Student: Which surface of the target does this antibody Fv cover? The target is a DUF2793 domain-containing protein from the Rhizobium/Agrobacterium group.

Target sequence: MAFSGLHVVCAYAGASFMRDREQTVLGKVQWSESPATGVTTTNHAPPPLDETTGQPVFRIRTSSDAWVSVGPEPNATSGTRFLVPANIDFDIYVEAGDKLQWIST

Starting design: VH: QVQLVQSGAEVKKPGASVKVSCKASGYTFTNSYIHWVRQAPGQGLEWMGYIYPEASVPKYNEKFKGKATMTSDTSASTAYMELSSLRSDDTAVYYCARSSVSSFTPDYWGQGTTVTVSS VL: DIVMTQSPSTLSASVGDRVTITCKASQSVYTYRAWYQQKPGKAPKLLISDTTKLQSGVPSRFSGSGSGTEFTLTISSLQPDDFATYFCQQDYRGLLTFGQGTKLEIK

Backbone model:
Amino acid sequence: MAFSGLHVVCAYAGASFMRDREQTVLGKVQWSESPATGVTTTNHAPPPLDETTGQPVFRIRTSSDAWVSVGPEPNATSGTRFLVPANIDFDIYVEAGDKLQWIST
Amino acid sequence: QVQLVQSGAEVKKPGASVKVSCKASGYTFTNSYIHWVRQAPGQGLEWMGYIYPEASVPKYNEKFKGKATMTSDTSASTAYMELSSLRSDDTAVYYCARSSVSSFTPDYWGQGTTVTVSS
Amino acid sequence: DIVMTQSPSTLSASVGDRVTITCKASQSVYTYRAWYQQKPGKAPKLLISDTTKLQSGVPSRFSGSGSGTEFTLTISSLQPDDFATYFCQQDYRGLLTFGQGTKLEIK
């Protein structure tokens, strides 16, 4: 079975002092989701754990280059978006209530 | 069936504290937010904050920081709100209400707990 | 804080009337808007979420709409059970505010 499309994991990053350093580890996975192209995730980013233990992040992986939009009403077709290259883990800090939408390039 | 059942009415004197409980059933307690909303007699609804039980860290309306303390006990599927240093203007009905992890909109409400603060 | 200003404060109407209650937000809240009904001595009941989404068990005579900072609750044909107080609410980024309420009274 080959991975296809986009997979997003929502988790907490390390404590805030670790954010001043290179971030390499996700903790406390909250949910994961594989939305279809052009479809907004049903799950949203939770609030931070506290100032020291975790800011929420989305870890994004795609099978092909994708336009990704993150925000309260993401729109990957016509809104603000960024490129996620295929077959890498792409991490982005998010705010409470953020969702994700994507389309193929 | 989602249900939120709150503790009974309380009569307190100024300066006392009170702890209101909210027991949830019919859904996964840690997969939701529990909000606290107050309504003074004849007044509208005022959001006090929420707790996200997975994180065990509440988010307060700034107005209620230092007045309210929100906690949860996941093993009992119960949220708590403690009000300290009670004053007569804390007299109100206090509601708990849940929202699912995919929304911050309260969709199921407890029956309310009347807290009366009088000399 | 996002202020929700509701109008009118009191609305008198007859059974069968079409009524509209308006709410203005002090800034954009995207689609994160809801309407509640509250009867005396009872908890609020969610009617509409996400601006237009009718909650299960809510009669279809209730509808929501809105764009920009303004949104409305409409009751297409008022029934005796609809005399209550109505609140608008926003929950953008998990910080909730309510409008001050509209009391809908029988004429």
């Amino acid at each position: 079975m080959a991975f296809s499309g986009l997979h997003v994991v929502c988790a907490y990053a390390g404590a805030s002092f670790m954010r001043d350093r290179e971030q390499t580890v996700l903790g406390k996975v909250q949910w994961s989701e594989s939305p279809a192209t052009g479809v907004t995730t049903t799950n949203h980013a939770p609030p931070p754990l506290d100032e020291t233990t975790g800011q929420p992040v989305f870890r994004i992986r795609t099978s092909s280059d994708a336009w990704v939009s993150v925000g309260p009403e993401p729109n990957a077709t016509s809104g603000t978006r960024f490129l996620v290259p295929a077959n890498i883990d792409f991490d982005i800090y998010v705010e409470a209530g953020d969702k994700l939408q994507w389309i193929s390039t | 069936q989602v249900q939120l059942v709150q503790s009974g009415a309380e009569v307190k004197k100024p300066g006392a504290s009170v702890k209101v409980s909210c027991k949830a059933s019919g859904y996964t307690f840690t997969n939701s937010y529990i909000h606290w909303v107050r309504q003074a007699p004849g007044q509208g609804l005022e959001w006090m904050g929420y707790i996200y039980p997975e994180a065990s860290v509440p988010k307060y309306n700034e107005k209620f920081k230092g007045k309210a303390t929100m906690t949860s006990d996941t093993s009992a599927s119960t949220a708590y709100m403690e009000l300290s240093s009670l004053r007569s203007d804390d007299t109100a009905v206090y509601y708990c209400a849940r929202s699912s992890v995919s929304s911050f909109t309260p969709d199921y409400w407890g029956q309310g707990t009347t807290v009366t603060v009088s000399s | 804080d996002i202020v929700m200003t509701q109008s009118p404060s009191t609305l008198s109407a007859s059974v069968g009337d079409r009524v509209t209650i308006t709410c203005k937000a002090s800034q954009s809240v995207y689609t994160y808007r809801a309407w509640y009904q509250q009867k005396p001595g009872k908890a609020p009941k969610l009617l509409i979420s996400d601006t237009t989404k009718l909650q299960s068990g809510v009669p279809s005579r209730f509808s929501g709409s809105g764009s920009g900072t303004e949104f409305t609750l409409t009751i297409s044909s008022l029934q005796p059970d609809d005399f209550a107080t109505y609140f608008c609410q926003q929950d953008y980024r998990g910080l909730l505010t309510f409008g001050q309420g509209t009391k809908l009274e029988i004429k």

Tutor: It covers mostly loops. Numbering sequentially along each chain, the heavy chain lies over the target's proline-rich stretch from H44 to L49 and reaches Q30 on a strand. The light chain meets target P72 and E73, along with E95, A96 and D98. All the structures and effects on binding here are computed rather than measured, so they may be mistaken.

Student: What does heavy Y52V do? That CDR-H2 tyrosine hydrogen-bonds to target Q30 and rests against P46.

Tutor: The design is expected to be a weaker binder than the parent, meaning the best design so far, here the starting one. It has no reliable pose, but valine lacks both the hydroxyl and the ring, so it probably cannot span those target residues.

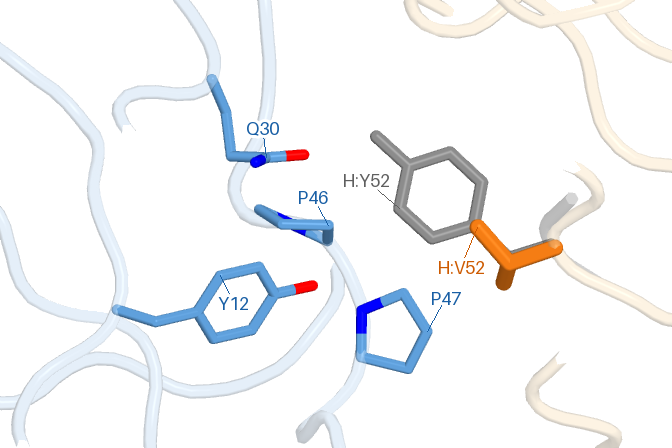
Heavy Y52V is laid onto the parent's pose near target Y12, Q30, P46 and P47, with the old side chain gray, the new one orange and target residues blue. Only one of the repeated predictions is pictured each time, with dashes for its possible hydrogen bonds; only those that persist from model to model count as bonds in the text.

Student: Light Y92, in CDR-L3, leans on target P72. How about Y92W?

Tutor: A weaker binder is expected, and its placement is uncertain. Aromatic rings often sit well on proline, but the larger indole may not fit the space that tyrosine occupies.

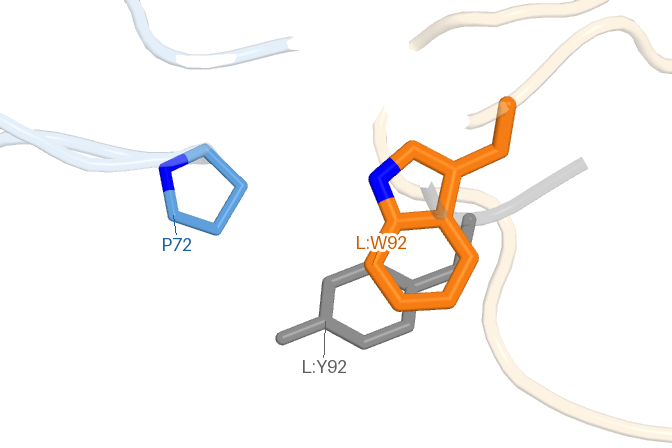
Light Y92W is shown beside target P72.

Student: Its neighbor, light R93, lies against target E95, forms salt bridges with E95 and D98, and hydrogen-bonds to the A96 backbone. What happens with R93N?

Tutor: That design is expected to bind more weakly. Its contacts cannot be assigned, though a short, neutral asparagine would presumably leave this acidic patch without a partner charge.

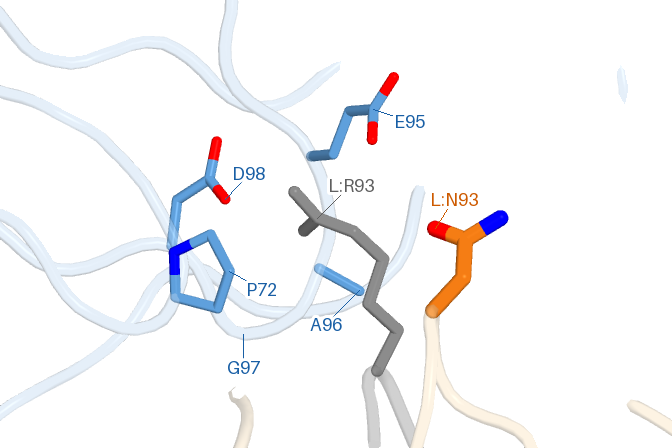
Light R93N appears with target P72 and E95 through D98.

Student: Heavy S102, in CDR-H3, only grazes target T42 and H44. What about S102R?

Tutor: Expect a weaker binder. No dependable pose emerges, and serine has little contact to lose, so the cause is unclear. Arginine's broad guanidinium group may be hard to accommodate in this version of the loop.

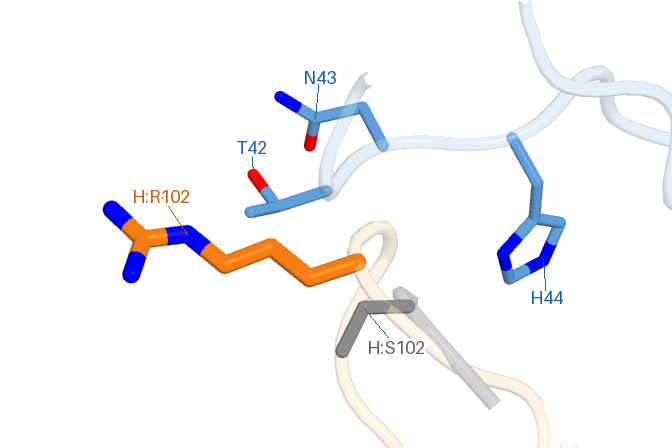
Heavy S102R is drawn near target T42, N43 and H44.

Student: Suppose heavy Y52W and A55L come together. Y52 has its contacts with target Q30 and P46, while A55 just brushes L49.

Tutor: The pair is expected to make a weaker binder, with no clear binding geometry. Losing the tyrosine hydroxyl or crowding CDR-H2 could be responsible, but neither swap can be blamed alone.

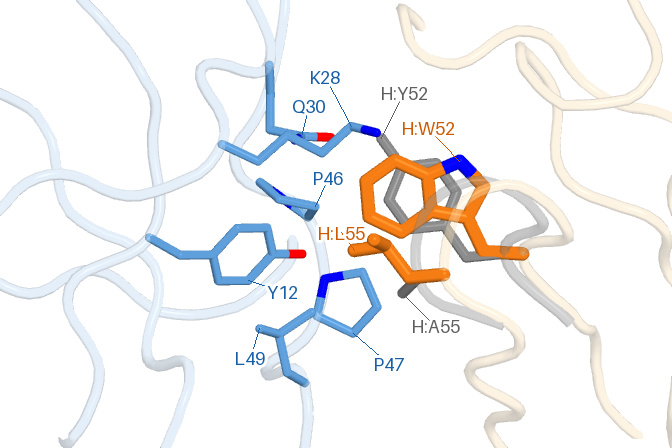
Heavy Y52W and A55L are shown with target residues including Q30, P46, P47 and L49.

Student: In CDR-H1, heavy Y33 hydrogen-bonds to target H44 and sits against P47. How does Y33S fare?

Tutor: It is expected to be a weaker binder. The pose is unresolved, but serine probably holds its hydroxyl too far from the histidine, and it offers the proline no ring.

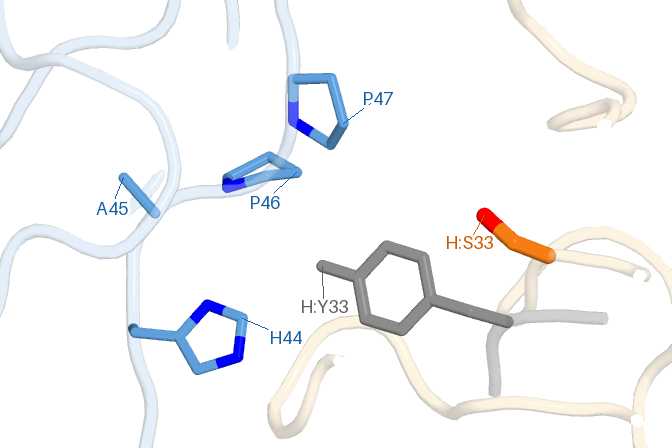
Heavy Y33S appears beside target H44 through P47.

Student: Heavy V101 hydrogen-bonds to target H44 through its own backbone. What does V101P give?

Tutor: The expectation is a weaker binder, again without a trustworthy pose. Proline has no amide hydrogen to donate and restricts the backbone, either of which could disturb how CDR-H3 meets H44.

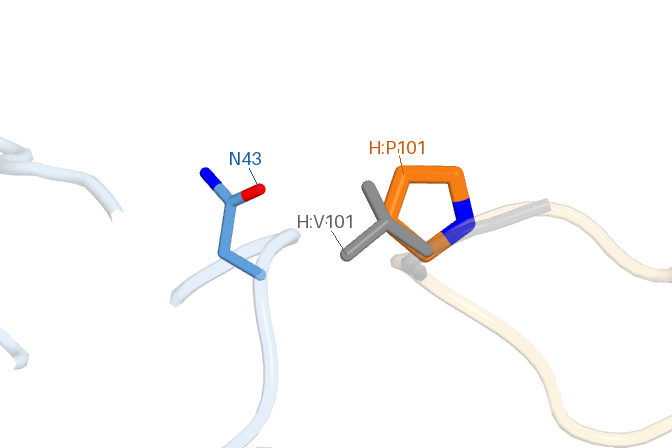
Heavy V101P is overlaid on the parent's pose near target N43.

Student: And heavy V101L, at that same backbone contact with target H44?

Tutor: This design is expected to be a much stronger binder, and it becomes the parent. L101 keeps the hydrogen bond and adds a backbone-to-backbone bond with H44. Next door, heavy S102 now rests on target T42 and bonds through its backbone to K99. Leucine branches farther from the main chain than valine does, which may let the loop settle more closely against the target.

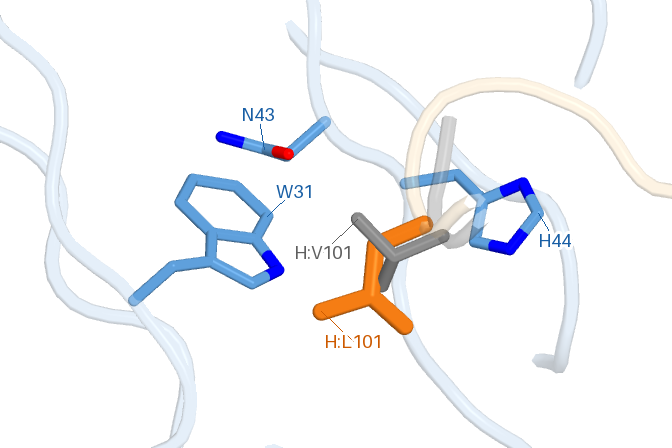
Heavy V101L is shown with target W31, N43 and H44.

Student: In this parent, heavy A55 sits against target L49. What follows from A55D?

Tutor: A much weaker binder is expected. It cannot be placed with confidence, but pressing a carboxylate against leucine would likely strip away water without offering a polar partner.

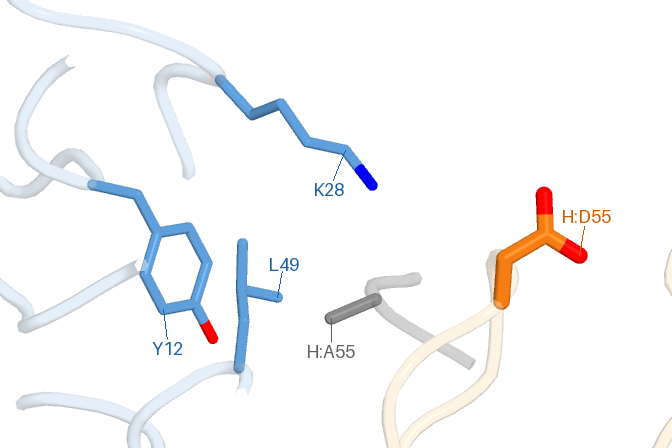
Heavy A55D is laid onto the parent's pose near target Y12, K28 and L49.

Student: Heavy Y33 now lies against both target H44 and P47, still hydrogen-bonding to H44. What about Y33W?

Tutor: It is expected to bind far more weakly. Tryptophan keeps only the P47 contact, and the pose shifts. Heavy Y52 moves from target P46 and P47 to Y12 and L49, heavy E54 meets target K28, and heavy L101 loses its backbone-to-backbone bond with H44. Together with the serine result, this suggests that the site needs tyrosine's particular size and hydroxyl position.

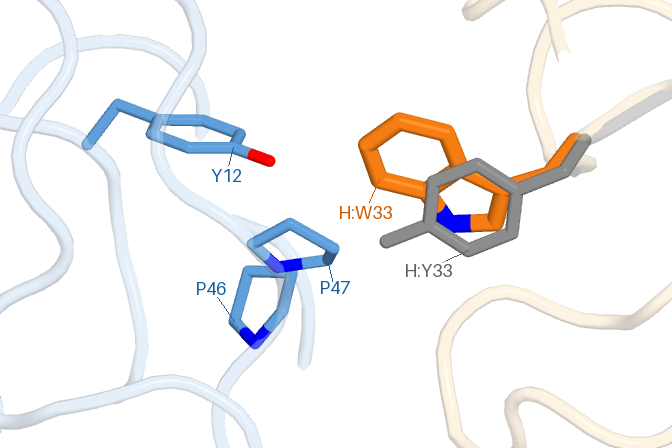
Heavy Y33W is shown near target Y12, P46 and P47, with the parent laid onto the new pose.

Student: Heavy F104, in CDR-H3, nestles against target H44, A96 and G97. How does F104W compare?

Tutor: That swap is expected to give a much weaker binder. Tryptophan keeps those contacts and reaches target P46 and P47, while the light chain gains contacts with A96 and G97. But the pose shifts, and heavy Y33 loses its hold on H44 and P47. The larger ring seems to gain its contacts by displacing a useful neighbor.

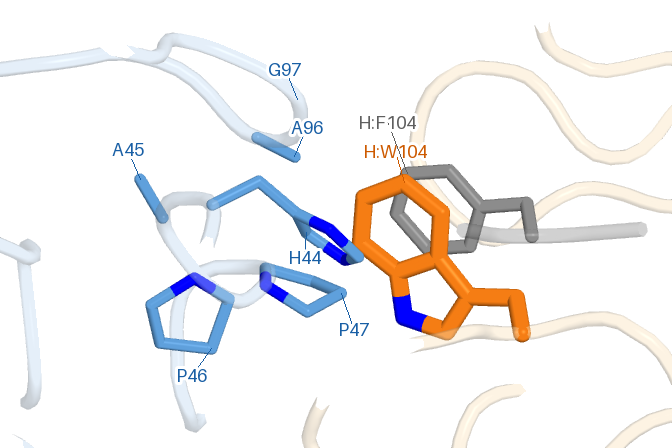
Heavy F104W appears with target H44 through P47, A96 and G97.

Student: What if heavy S102T accompanies F104N? The serine contacts target T42 and K99, and the phenylalanine spans H44, A96 and G97.

Tutor: Together they are expected to yield a far weaker binder, with no settled pose. Trading a nonpolar ring for a small amide could be costly, as could branching at 102, but their effects are not separated.

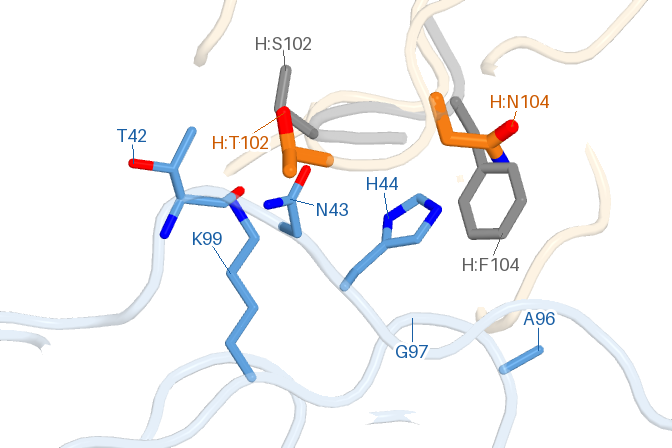
Heavy S102T and F104N are overlaid on the parent's pose near target T42, H44, A96, G97 and K99.

Student: Heavy L101 holds target H44 through backbone hydrogen bonds. What does L101Y do?

Tutor: Expect a much weaker binder. Tyrosine lies against target Q30 and W31, but the H44 bonds disappear, as does the bond from heavy S102 to target K99. Accommodating the ring probably pulls the loop out of alignment.

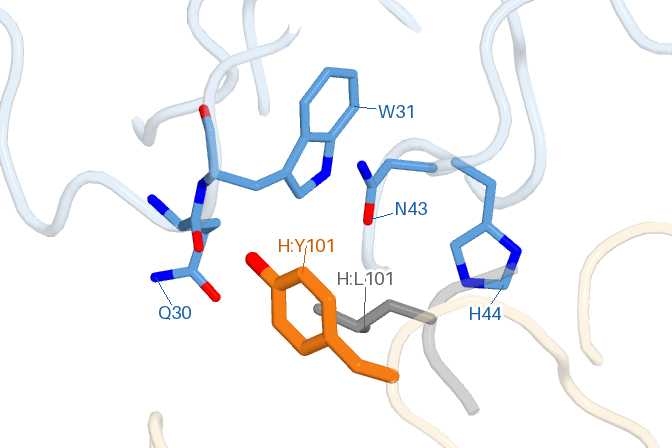
Heavy L101Y is drawn with target Q30, W31, N43 and H44.

Student: And heavy F104S alone, replacing the ring that touches target H44, A96 and G97?

Tutor: This design is expected to be a much weaker binder. Its geometry is uncertain, but serine likely leaves a gap between those target loops. With tryptophan also disfavored, phenylalanine appears well matched to the space.

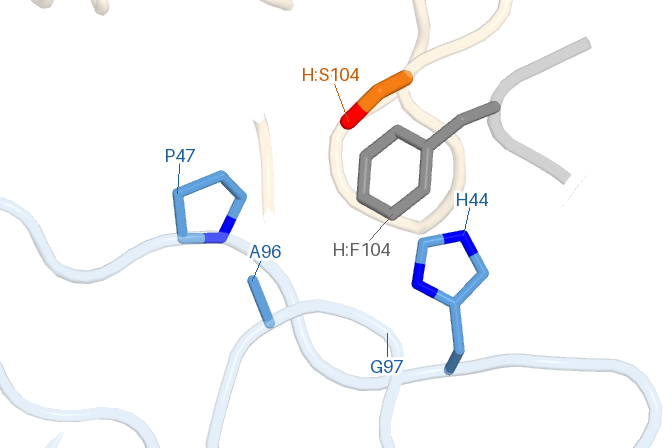
Heavy F104S appears near target H44, P47, A96 and G97.

Student: Heavy S100, also in CDR-H3, makes only glancing contact with target H44. What about S100T?

Tutor: A stronger binder is expected, so T100 joins L101 in the parent. Threonine also hardly reaches H44, and the contacts do not explain the gain. Its extra methyl group might steady the loop.

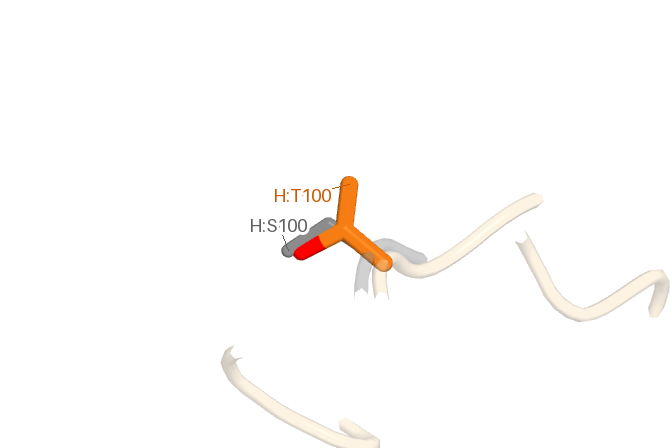
Heavy S100T is shown with no target residue close enough to be drawn.

Student: How about heavy S102K with light T31S? S102 rests on target T42 and bonds through its backbone to K99. T31, in CDR-L1, lies against target E73 and hydrogen-bonds to it through both backbone and side chain.

Tutor: The combination is expected to be a stronger binder, and both swaps carry forward. Heavy K102 keeps the T42 contact but loses the K99 bond, while light S31 keeps the E73 hydrogen bonds without the packing. Heavy L101 now touches target P46, light Y32 reaches E73, and light R93 meets P72 as light Y92 leaves it. The benefit may come from this repacking, and neither swap can take sole credit. Arginine at 102 belongs to a different parent, so it offers no direct comparison with lysine.

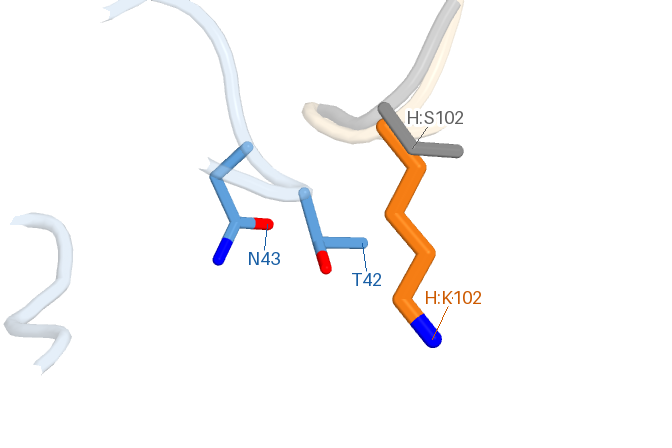
Heavy S102K is shown beside target T42 and N43.

Student: Light R93 now touches target P72 as well as engaging E95, A96 and D98. What does R93V give?

Tutor: It is expected to bind more weakly than the parent. Valine retains only the P72 contact. Light Y32 gains a hydrogen bond to target K99 and light Y92 returns to P72, but heavy K102 leaves T42, light Y30 leaves P72, and light S31 loses its backbone bond to E73. As with asparagine, the likely cost is losing a long, positive side chain at the acidic patch.

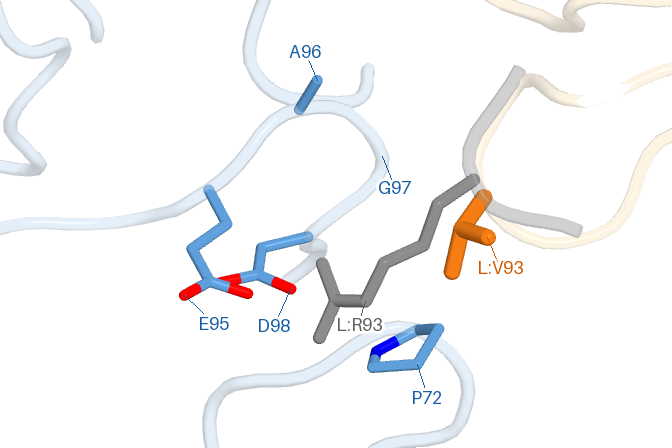
Light R93V appears with target P72 and E95 through D98.

Student: Light Y30, in CDR-L1, lies across target P72 and E73. How does Y30R fare?

Tutor: The expectation is a weaker binder. Despite its opposite charge, arginine only skims E73, and light Y32 loses its packing against both target residues. The ring at 30 probably provides a flat contact surface and helps position that nearby tyrosine.

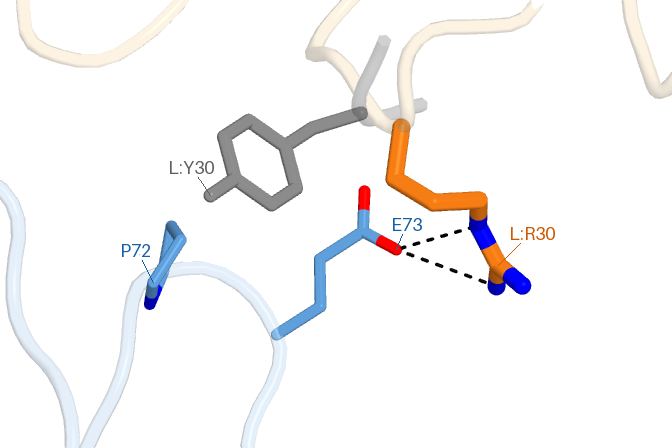
Light Y30R is drawn beside target P72 and E73.

Student: Which design comes out best overall?

Tutor: The one carrying heavy S100T, V101L and S102K with light T31S. It has a confidently modelled interface and is expected to be a much stronger binder than the start.

Its sequence is: VH: QVQLVQSGAEVKKPGASVKVSCKASGYTFTNSYIHWVRQAPGQGLEWMGYIYPEASVPKYNEKFKGKATMTSDTSASTAYMELSSLRSDDTAVYYCARSTLKSFTPDYWGQGTTVTVSS VL: DIVMTQSPSTLSASVGDRVTITCKASQSVYSYRAWYQQKPGKAPKLLISDTTKLQSGVPSRFSGSGSGTEFTLTISSLQPDDFATYFCQQDYRGLLTFGQGTKLEIK

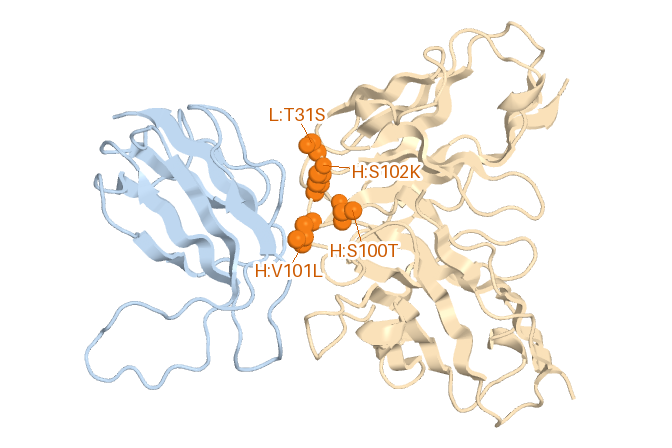
The whole final complex shows the target in pale blue and the binder in pale orange, with side chains that differ from the start as orange spheres.

Student: So what does this target want from a binder?

Tutor: The predictions favor aromatic rings of matching size against its proline-bearing loops. That means tyrosines at heavy 33 and 52, which also hydrogen-bond to target H44 and Q30, and at light 30 and 92, near target P72. They favor phenylalanine at heavy 104, between target H44 and the A96–G97 loop, and arginine at light 93, facing E95 and D98.

In CDR-H3, they favor leucine at heavy 101, with its backbone paired to target H44, and threonine at heavy 100. Lysine at heavy 102 and serine at light 31 are supported only as a pair.

They argue against shrinking the key rings or enlarging them to tryptophan, putting proline or tyrosine at heavy 101, placing aspartate beside target L49, and removing the charge at light 93. Judge each swap by what happens to its neighbors too, since a side chain can gain contacts while predicted binding falls.